Side-chain changes in a nanobody against arsenate reductase

The target is arsenate reductase: MDTIIIYHNPHCSKSRASLALLEENEVKPKIIYYLETPPEVAELKSLLQKLDMNIRDILRKSENEYEELGLDNDSLSDDILFDFVSKHPKLLQRPIVVRGDKAVIGRPPENVLSLLGD

The starting nanobody, numbered sequentially like the target: EVQLVESGGGTVQPGGSLRLSCEVSGTISSINRMGWDRQAPGKQRELVATILSDGTKLYADSVKGRFAISRDKDKNTVYLEMNNLKPEDTAVYYCDVFVRLARTGRFTHSWGQGTQVTVSS

Structure prediction before any mutation:
Amino acid sequence: MDTIIIYHNPHCSKSRASLALLEENEVKPKIIYYLETPPEVAELKSLLQKLDMNIRDILRKSENEYEELGLDNDSLSDDILFDFVSKHPKLLQRPIVVRGDKAVIGRPPENVLSLLGD
Amino acid sequence: EVQLVESGGGTVQPGGSLRLSCEVSGTISSINRMGWDRQAPGKQRELVATILSDGTKLYADSVKGRFAISRDKDKNTVYLEMNNLKPEDTAVYYCDVFVRLARTGRFTHSWGQGTQVTVSS
Repeated sequence: MDTIIIYHNPHCSKSRASLALLEENEVKPKIIYYLETPPEVAELKSLLQKLDMNIRDILRKSENEYEELGLDNDSLSDDILFDFVSKHPKLLQRPIVVRGDKAVIGRPPENVLSLLGD
Repeated sequence: EVQLVESGGGTVQPGGSLRLSCEVSGTISSINRMGWDRQAPGKQRELVATILSDGTKLYADSVKGRFAISRDKDKNTVYLEMNNLKPEDTAVYYCDVFVRLARTGRFTHSWGQGTQVTVSS
């Protein structure tokens, strides 16, 4: 039985709604407060593989740090971007919810329900 | 509005070392990121190393442990110390800065003219 993990920001309404949906379905996920304990590069790569997404798909382009660090630049390789996000976790889209080898972004929060069942 | 003066390129044998420097001047309110890109023939330009305003240093995987970036805030100068150079490091190296312009408050990305680094036996 795979433990469900949520990369959570309690100040984000969609992150709170995603957690609430899991709890309503009697799931007690492991909660990672990623702004306090930022994921390292290896963990980010694992998350993207499970999401079937690229690093730029999970960048919050509306975040001030995105503009201030000049991240809209094609010369920045994915390897560099992983380092940026790991050191600046506000750049990470949230919530990310993981079960085994699959993950979703809880936007809309109902996406987390796709991990439930079987 | 931004001027970049690069120096330090040249030809060395494999295993050799070079030090690049880039002095940044102009009507700038802040330098948010400084660094070095390179472009080898037939390849895309890639960021090699960068230093952020808070002192954070980031490197491409291909150069970690061999290259070291540093800056002198008093001179607005960024340095790249390149050690244990390999033939695959042969490229034009561009100083790369991301700055906030003093007159407009807007951010701009600027590259230098580039300096050739050649590593050959």

All structures and changes in binding described here are computed predictions, and none has been measured.

Phe98Arg, in CDR3, ranks lower than the starting design, which remains the parent sequence, the one each new mutant is built on and compared with. The phenylalanine lies against target Glu68, Leu69 and Gly70, whereas the mutant cannot be placed reliably on the target. Despite the nearby acid, this surface probably suits a flat nonpolar ring better than a flexible positive side chain.

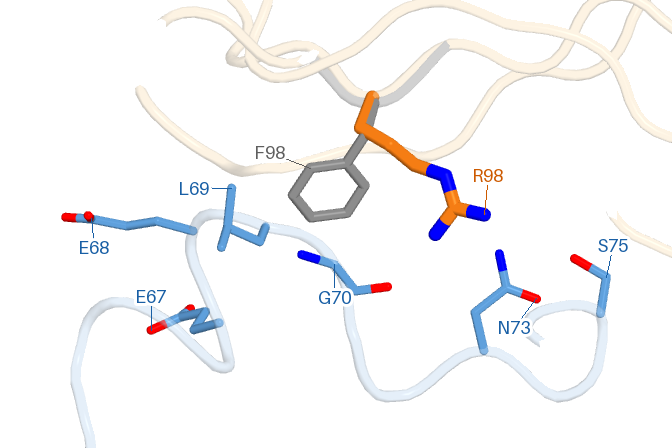
Phe98Arg overlaid on the parent pose near target Glu68, Leu69 and Gly70, with the old side chain gray, the new one orange and target residues blue. Only one of the repeated predictions is pictured each time, with dashes for its possible hydrogen bonds; some don't hold up in repeat predictions, and the text doesn't count them.

Arg33Gln, in CDR1, ranks lower. The arginine hydrogen-bonds to the backbone of target Leu69 and Gly70, and with glutamine no dependable complex emerges. Glutamine can donate hydrogen bonds too, but it may be too short to make these.

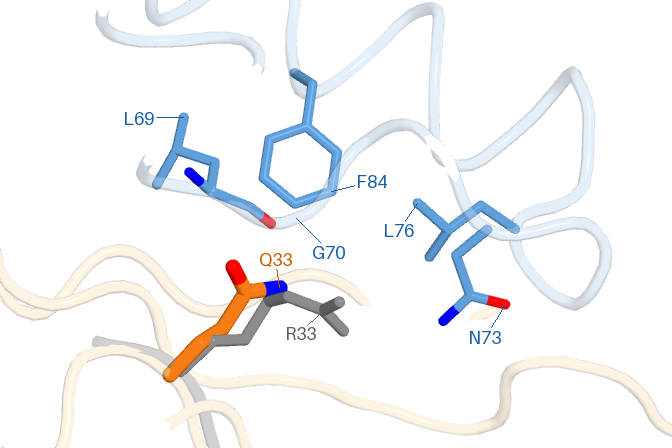
Arg33Gln overlaid on the parent pose beside target Leu69 and Gly70.

With Asn32Leu, the design ranks lower. The asparagine forms a hydrogen bond to the backbone of target Glu68, which a leucine side chain cannot do. That is a plausible cause, although the mutant's own contacts are uncertain.

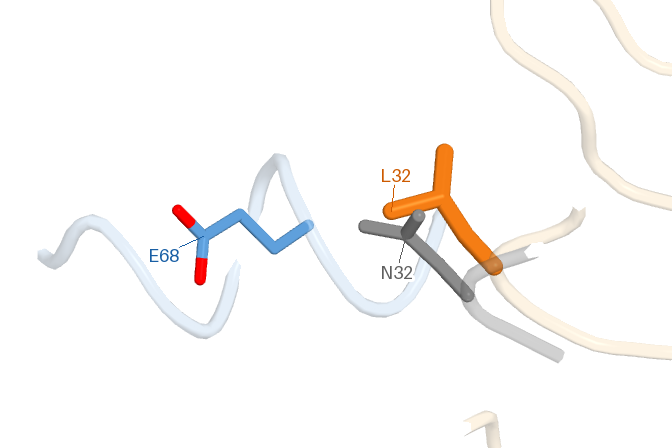
Asn32Leu beside target Glu68.

Phe107Trp, in CDR3, ranks lower. The phenylalanine rests on target Glu67 and Glu68, while the mutant has no clear binding position. The larger double ring may be hard to fit here.

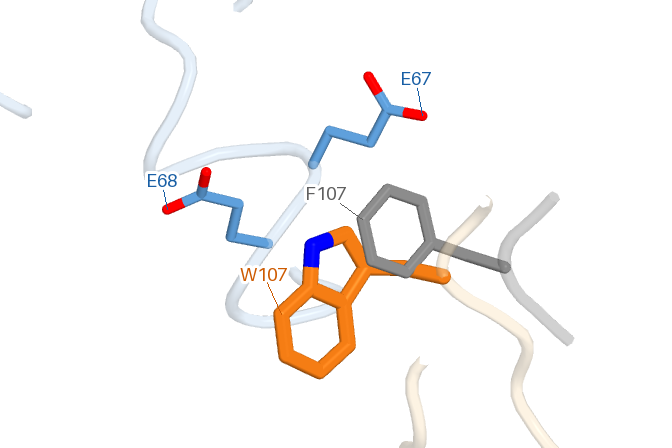
Phe107Trp beside target Glu67 and Glu68.

The CDR2 mutant Leu52Asn ranks lower, and its placement is unreliable. The leucine touches target Leu69 and Phe84, and a polar amide is likely a poor partner for those two hydrophobic side chains.

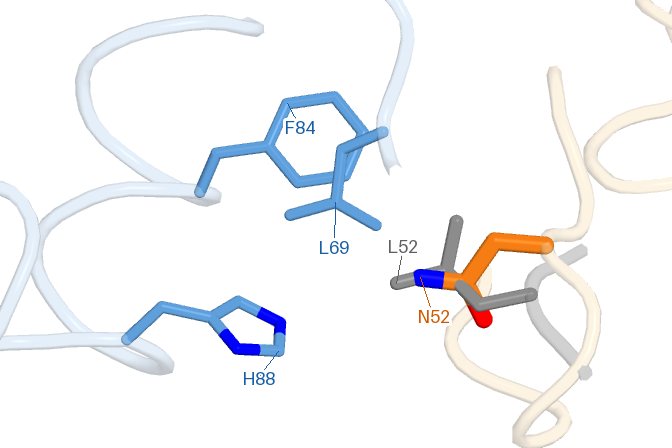
Leu52Asn near target Leu69, Phe84 and His88.

Arg33Lys + Phe98Ala ranks lower and yields no trustworthy complex. Both original residues meet target Leu69 and Gly70. Lysine keeps the charge but lacks arginine's forked hydrogen-bonding group, and alanine removes the ring, so either change or both could be responsible.

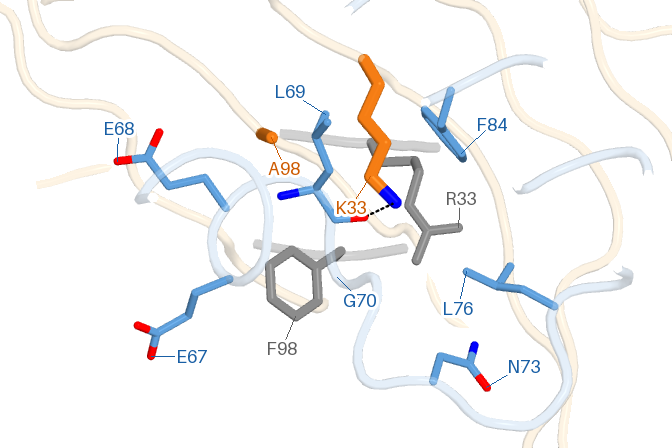
Arg33Lys + Phe98Ala near target Glu68, Leu69 and Gly70.

Leu58Arg, in CDR2, ranks lower. The leucine sits against target Asp83, Phe84 and Lys87, and where the arginine would lie is unresolved. It could in principle pair with the aspartate, but a positive charge between the target's ring and lysine may cost more than it returns.

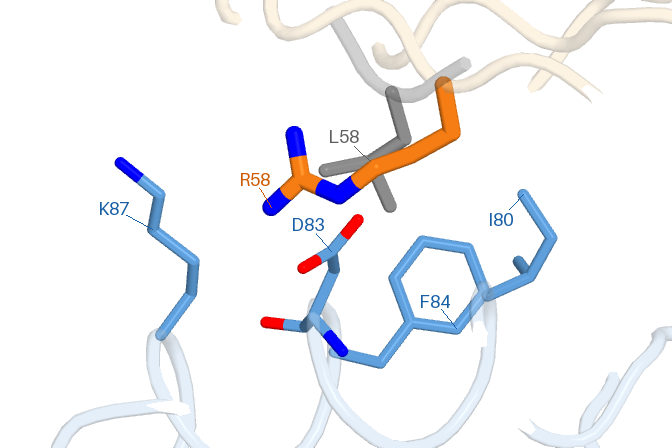
Leu58Arg among target Ile80, Asp83, Phe84 and Lys87.

Leu52Thr ranks higher and becomes the parent sequence. Threonine touches target Leu69 and Phe84 just as leucine does, so the contacts alone do not explain the gain. Perhaps the site prefers a compact residue that, unlike asparagine, still offers a methyl group.

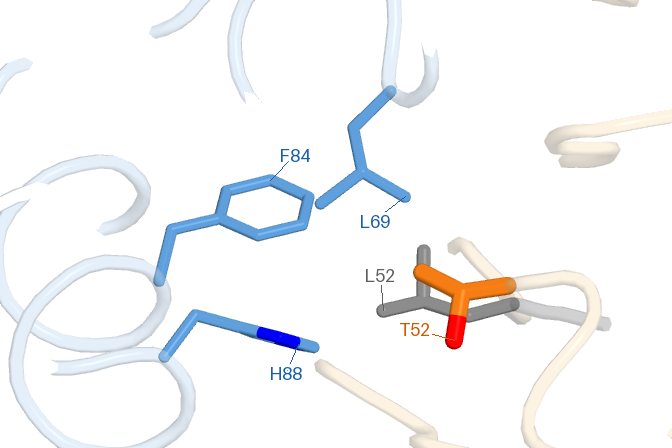
Leu52Thr near target Leu69, Phe84 and His88.

Leu58Tyr ranks about level with the parent sequence and is not kept. Tyrosine retains contact with target Asp83, Phe84 and Lys87 and adds a hydrogen bond to His88, but loses the contact that leucine now has with target Ile80. Binder Asp61 also gains a backbone hydrogen bond to target Asp79. The gains and the loss may cancel.

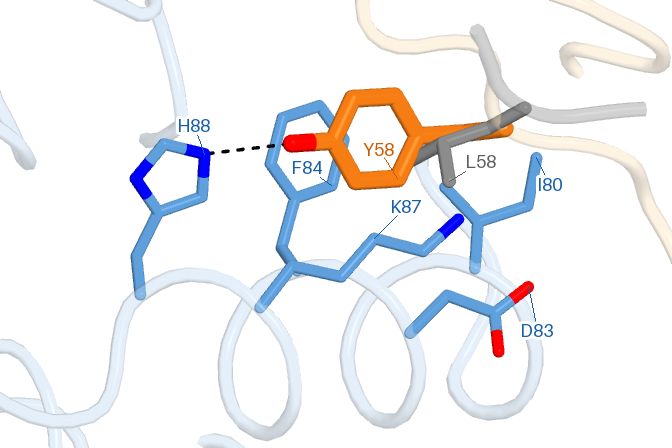
Leu58Tyr among target Ile80, Asp83, Phe84, Lys87 and His88.

Phe107Tyr leaves the ranking essentially unchanged, so phenylalanine stays. Both rings lie on target Glu67 and Glu68, and the added hydroxyl finds no new partner.

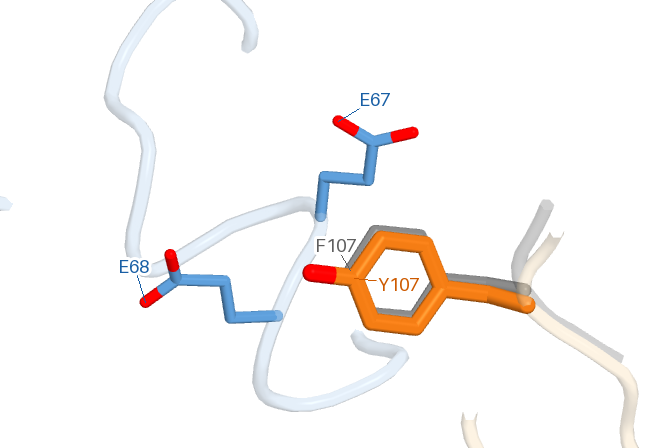
Phe107Tyr beside target Glu67 and Glu68.

Leu58Ile ranks higher and is carried forward with Thr52. Isoleucine keeps target Ile80, Asp83 and Phe84 but no longer reaches Lys87, while a contact with target Phe84 passes from binder Thr52 to Arg33. Leucine and isoleucine are hydrophobic isomers, so the benefit probably comes from shape, with a branch nearer the backbone fitting this helix better.

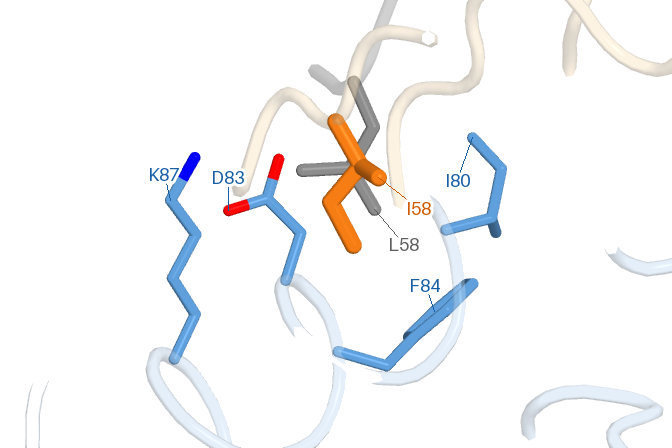
Leu58Ile among target Ile80, Asp83, Phe84 and Lys87.

Phe107Lys ranks far lower. A lysine facing target Glu67 and Glu68 looks sensible by charge, yet no convincing complex is predicted. The ring's nonpolar contact, presumably with the carbon portions of these glutamates, seems to matter more than pairing with their charges.

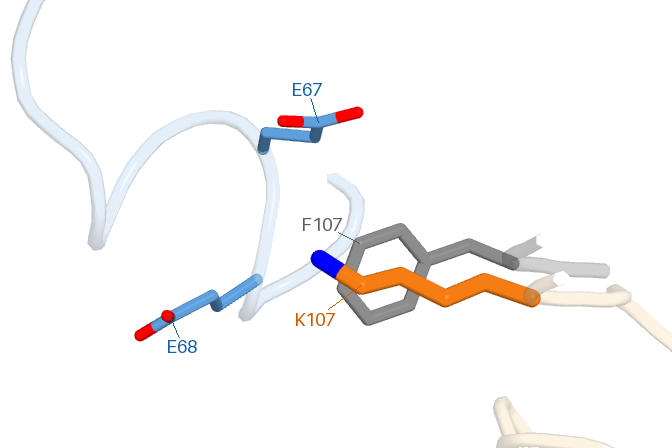
Phe107Lys overlaid on the parent pose beside target Glu67 and Glu68.

With Ile58Trp, the design ranks much lower and loses its well-defined position. Tryptophan is probably too bulky for the space isoleucine fills against target Ile80, Asp83 and Phe84, even though tyrosine's single ring is tolerated.

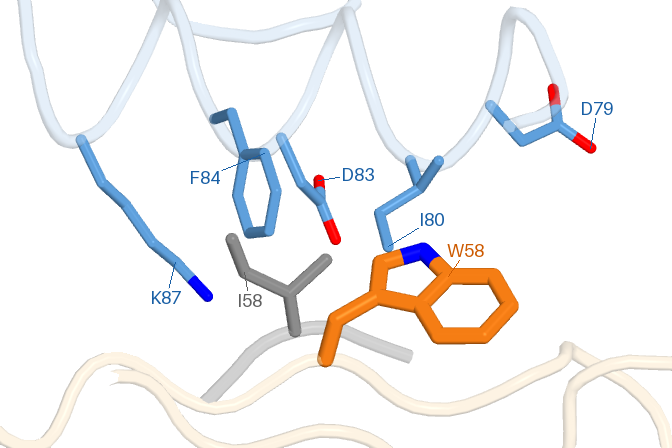
Ile58Trp among target Ile80, Asp83, Phe84 and Lys87.

Asn32Asp ranks far lower, with no reliable contacts to inspect. Aspartate has nearly the shape of asparagine, but its side chain cannot donate a hydrogen bond to the backbone of target Glu68, and its charge may repel that glutamate. Together with the leucine result, this suggests that position 32 needs a donor.

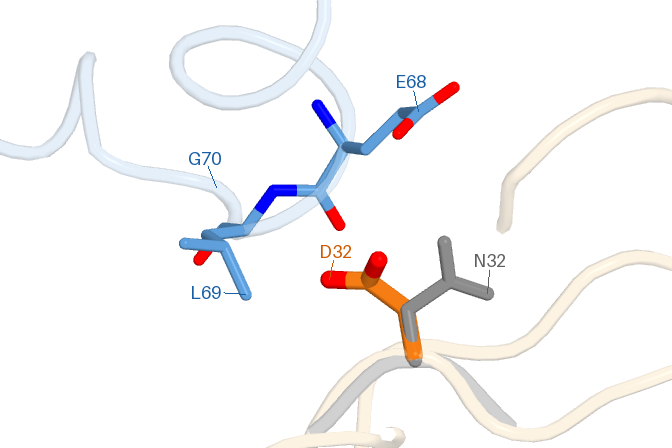
Asn32Asp overlaid on the parent pose near target Glu68, Leu69 and Gly70.

Asp54Asn, in CDR2, ranks about the same, and the parent sequence stands. Either residue only grazes target His88, which may be why removing the charge matters little. Binder Arg33 loses its contact with target Phe84 at no evident cost.

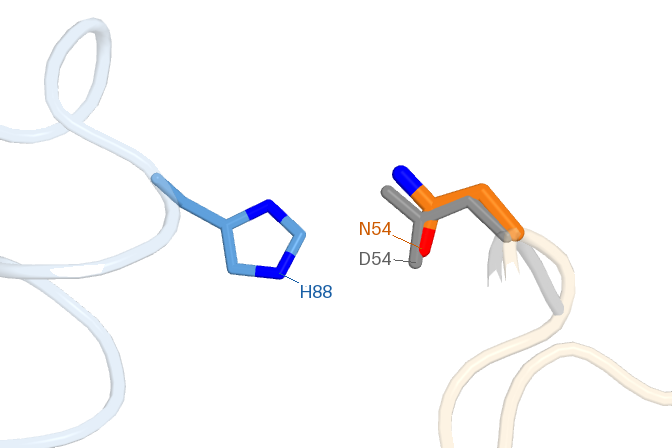
Asp54Asn beside target His88.

Phe107Leu ranks higher and joins the parent sequence. Leucine keeps target Glu67 and gives up Glu68. Elsewhere, binder Ile58 reaches target Lys87 and binder Ala60 meets target Ile80, while binder Arg33 leaves target Phe84. A smaller side chain that is still nonpolar may let the whole nanobody settle more favorably.

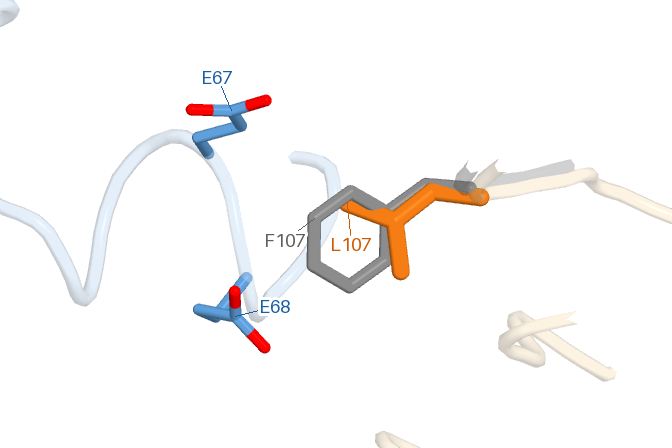
Phe107Leu beside target Glu67 and Glu68.

Thr56Asn + His109Asn ranks higher, and both changes are kept. In CDR2, Asn56 preserves threonine's contacts with target Lys87 and His88 and adds hydrogen bonds to the backbone of the first and to the second. Binder Thr52 now touches His88 as well. In CDR3, Asn109 hydrogen-bonds to target Asn73, as histidine does. The new bonds at position 56 are a possible explanation, but neither change is tested alone, so the credit belongs to the pair.

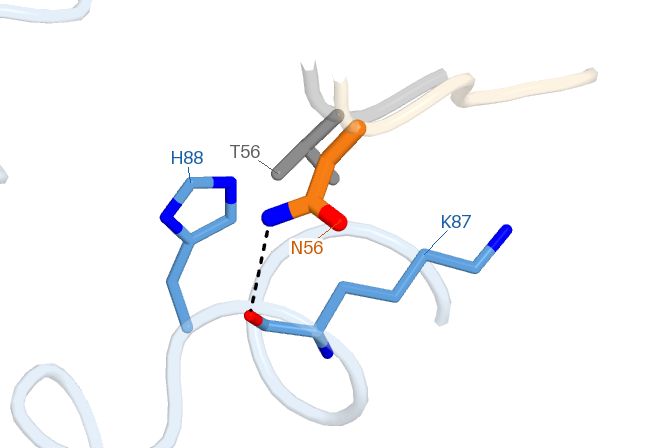
Thr56Asn beside target Lys87 and His88.

Lys57Ser + Leu107Lys ranks lower and is set aside. Position 57, in CDR2, keeps its backbone hydrogen bond to target Lys87. Where leucine touches only target Glu67, Lys107 forms salt bridges with both Glu67 and Glu68. Binder Asp54 gains a hydrogen bond to target His88 and binder Lys64 lies against target Asp83, while binder Thr52 loses His88. These mostly added contacts do not explain the drop, and the two changes cannot be separated. In general, exposed salt bridges often return little because both charges are already well hydrated.

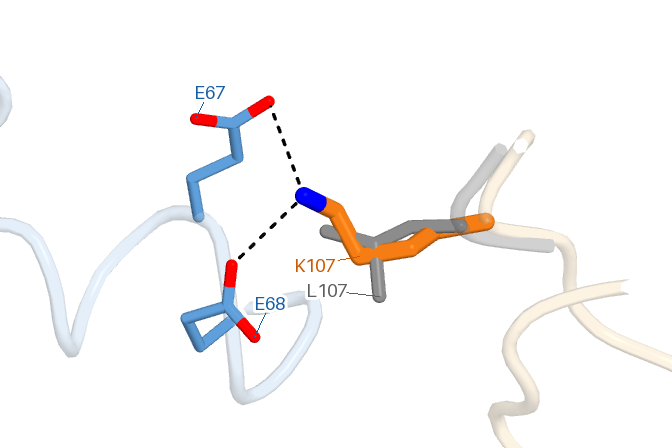
Leu107Lys beside target Glu67 and Glu68.

Asn109Arg ranks lower, so asparagine stays. The hydrogen bond to target Asn73 is exchanged for one to Ser75. The longer arginine probably overshoots a partner that both histidine and asparagine can reach.

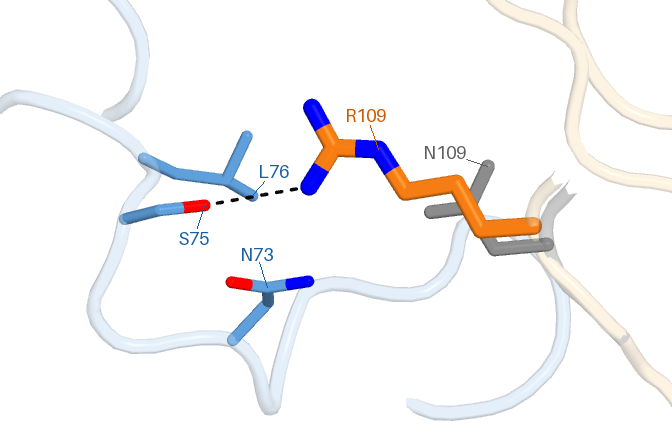
Asn109Arg near target Asn73, Ser75 and Leu76.

The best design carries Leu52Thr + Thr56Asn + Leu58Ile + Phe107Leu + His109Asn. It ranks far higher than the start, and its interface is predicted with confidence.

Its sequence is: EVQLVESGGGTVQPGGSLRLSCEVSGTISSINRMGWDRQAPGKQRELVATITSDGNKIYADSVKGRFAISRDKDKNTVYLEMNNLKPEDTAVYYCDVFVRLARTGRLTNSWGQGTQVTVSS

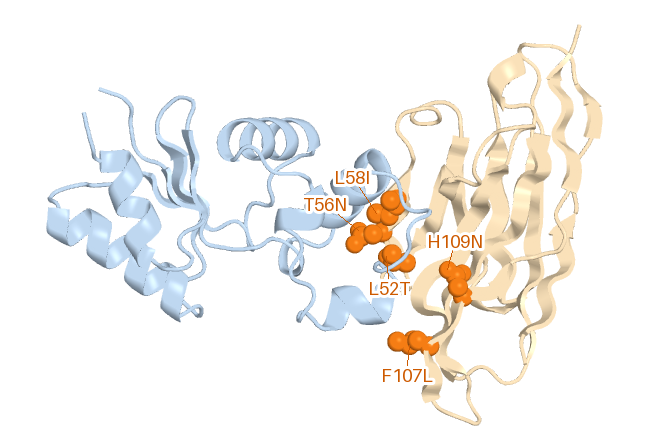
The whole final complex, with the target pale blue, the binder pale orange and the side chains that differ from the start as orange spheres.

The predictions favor a binder that holds two neighboring parts of this target. Along target Glu67 to Asn73, they favor hydrogen-bond donors at binder Asn32 and Arg33 directed at the target backbone, an aromatic ring at 98, a medium-sized nonpolar residue such as leucine at 107, and a polar residue at 109 that reaches target Asn73.

Along target Ile80 to His88, they favor a compact hydrophobic isoleucine at binder position 58 and a small threonine at 52, which spans target Leu69 and His88. A hydrogen-bonding asparagine at 56 is favored in combination with Asn109. The binder's framework also takes part in the model, with Leu47 against target Leu76 and Ile80, and salt bridges from Asp61 to target Lys45 and from Lys64 to target Asp83, although no mutant tests these.

The predictions argue against tryptophan at binder positions 58 and 107, asparagine at 52, and replacing the donors at 32 and 33. They also argue against adding positive charge simply because the target surface is acidic: arginine at 58, 98 or 109 and lysine at 107 all rank lower than the residues they replace.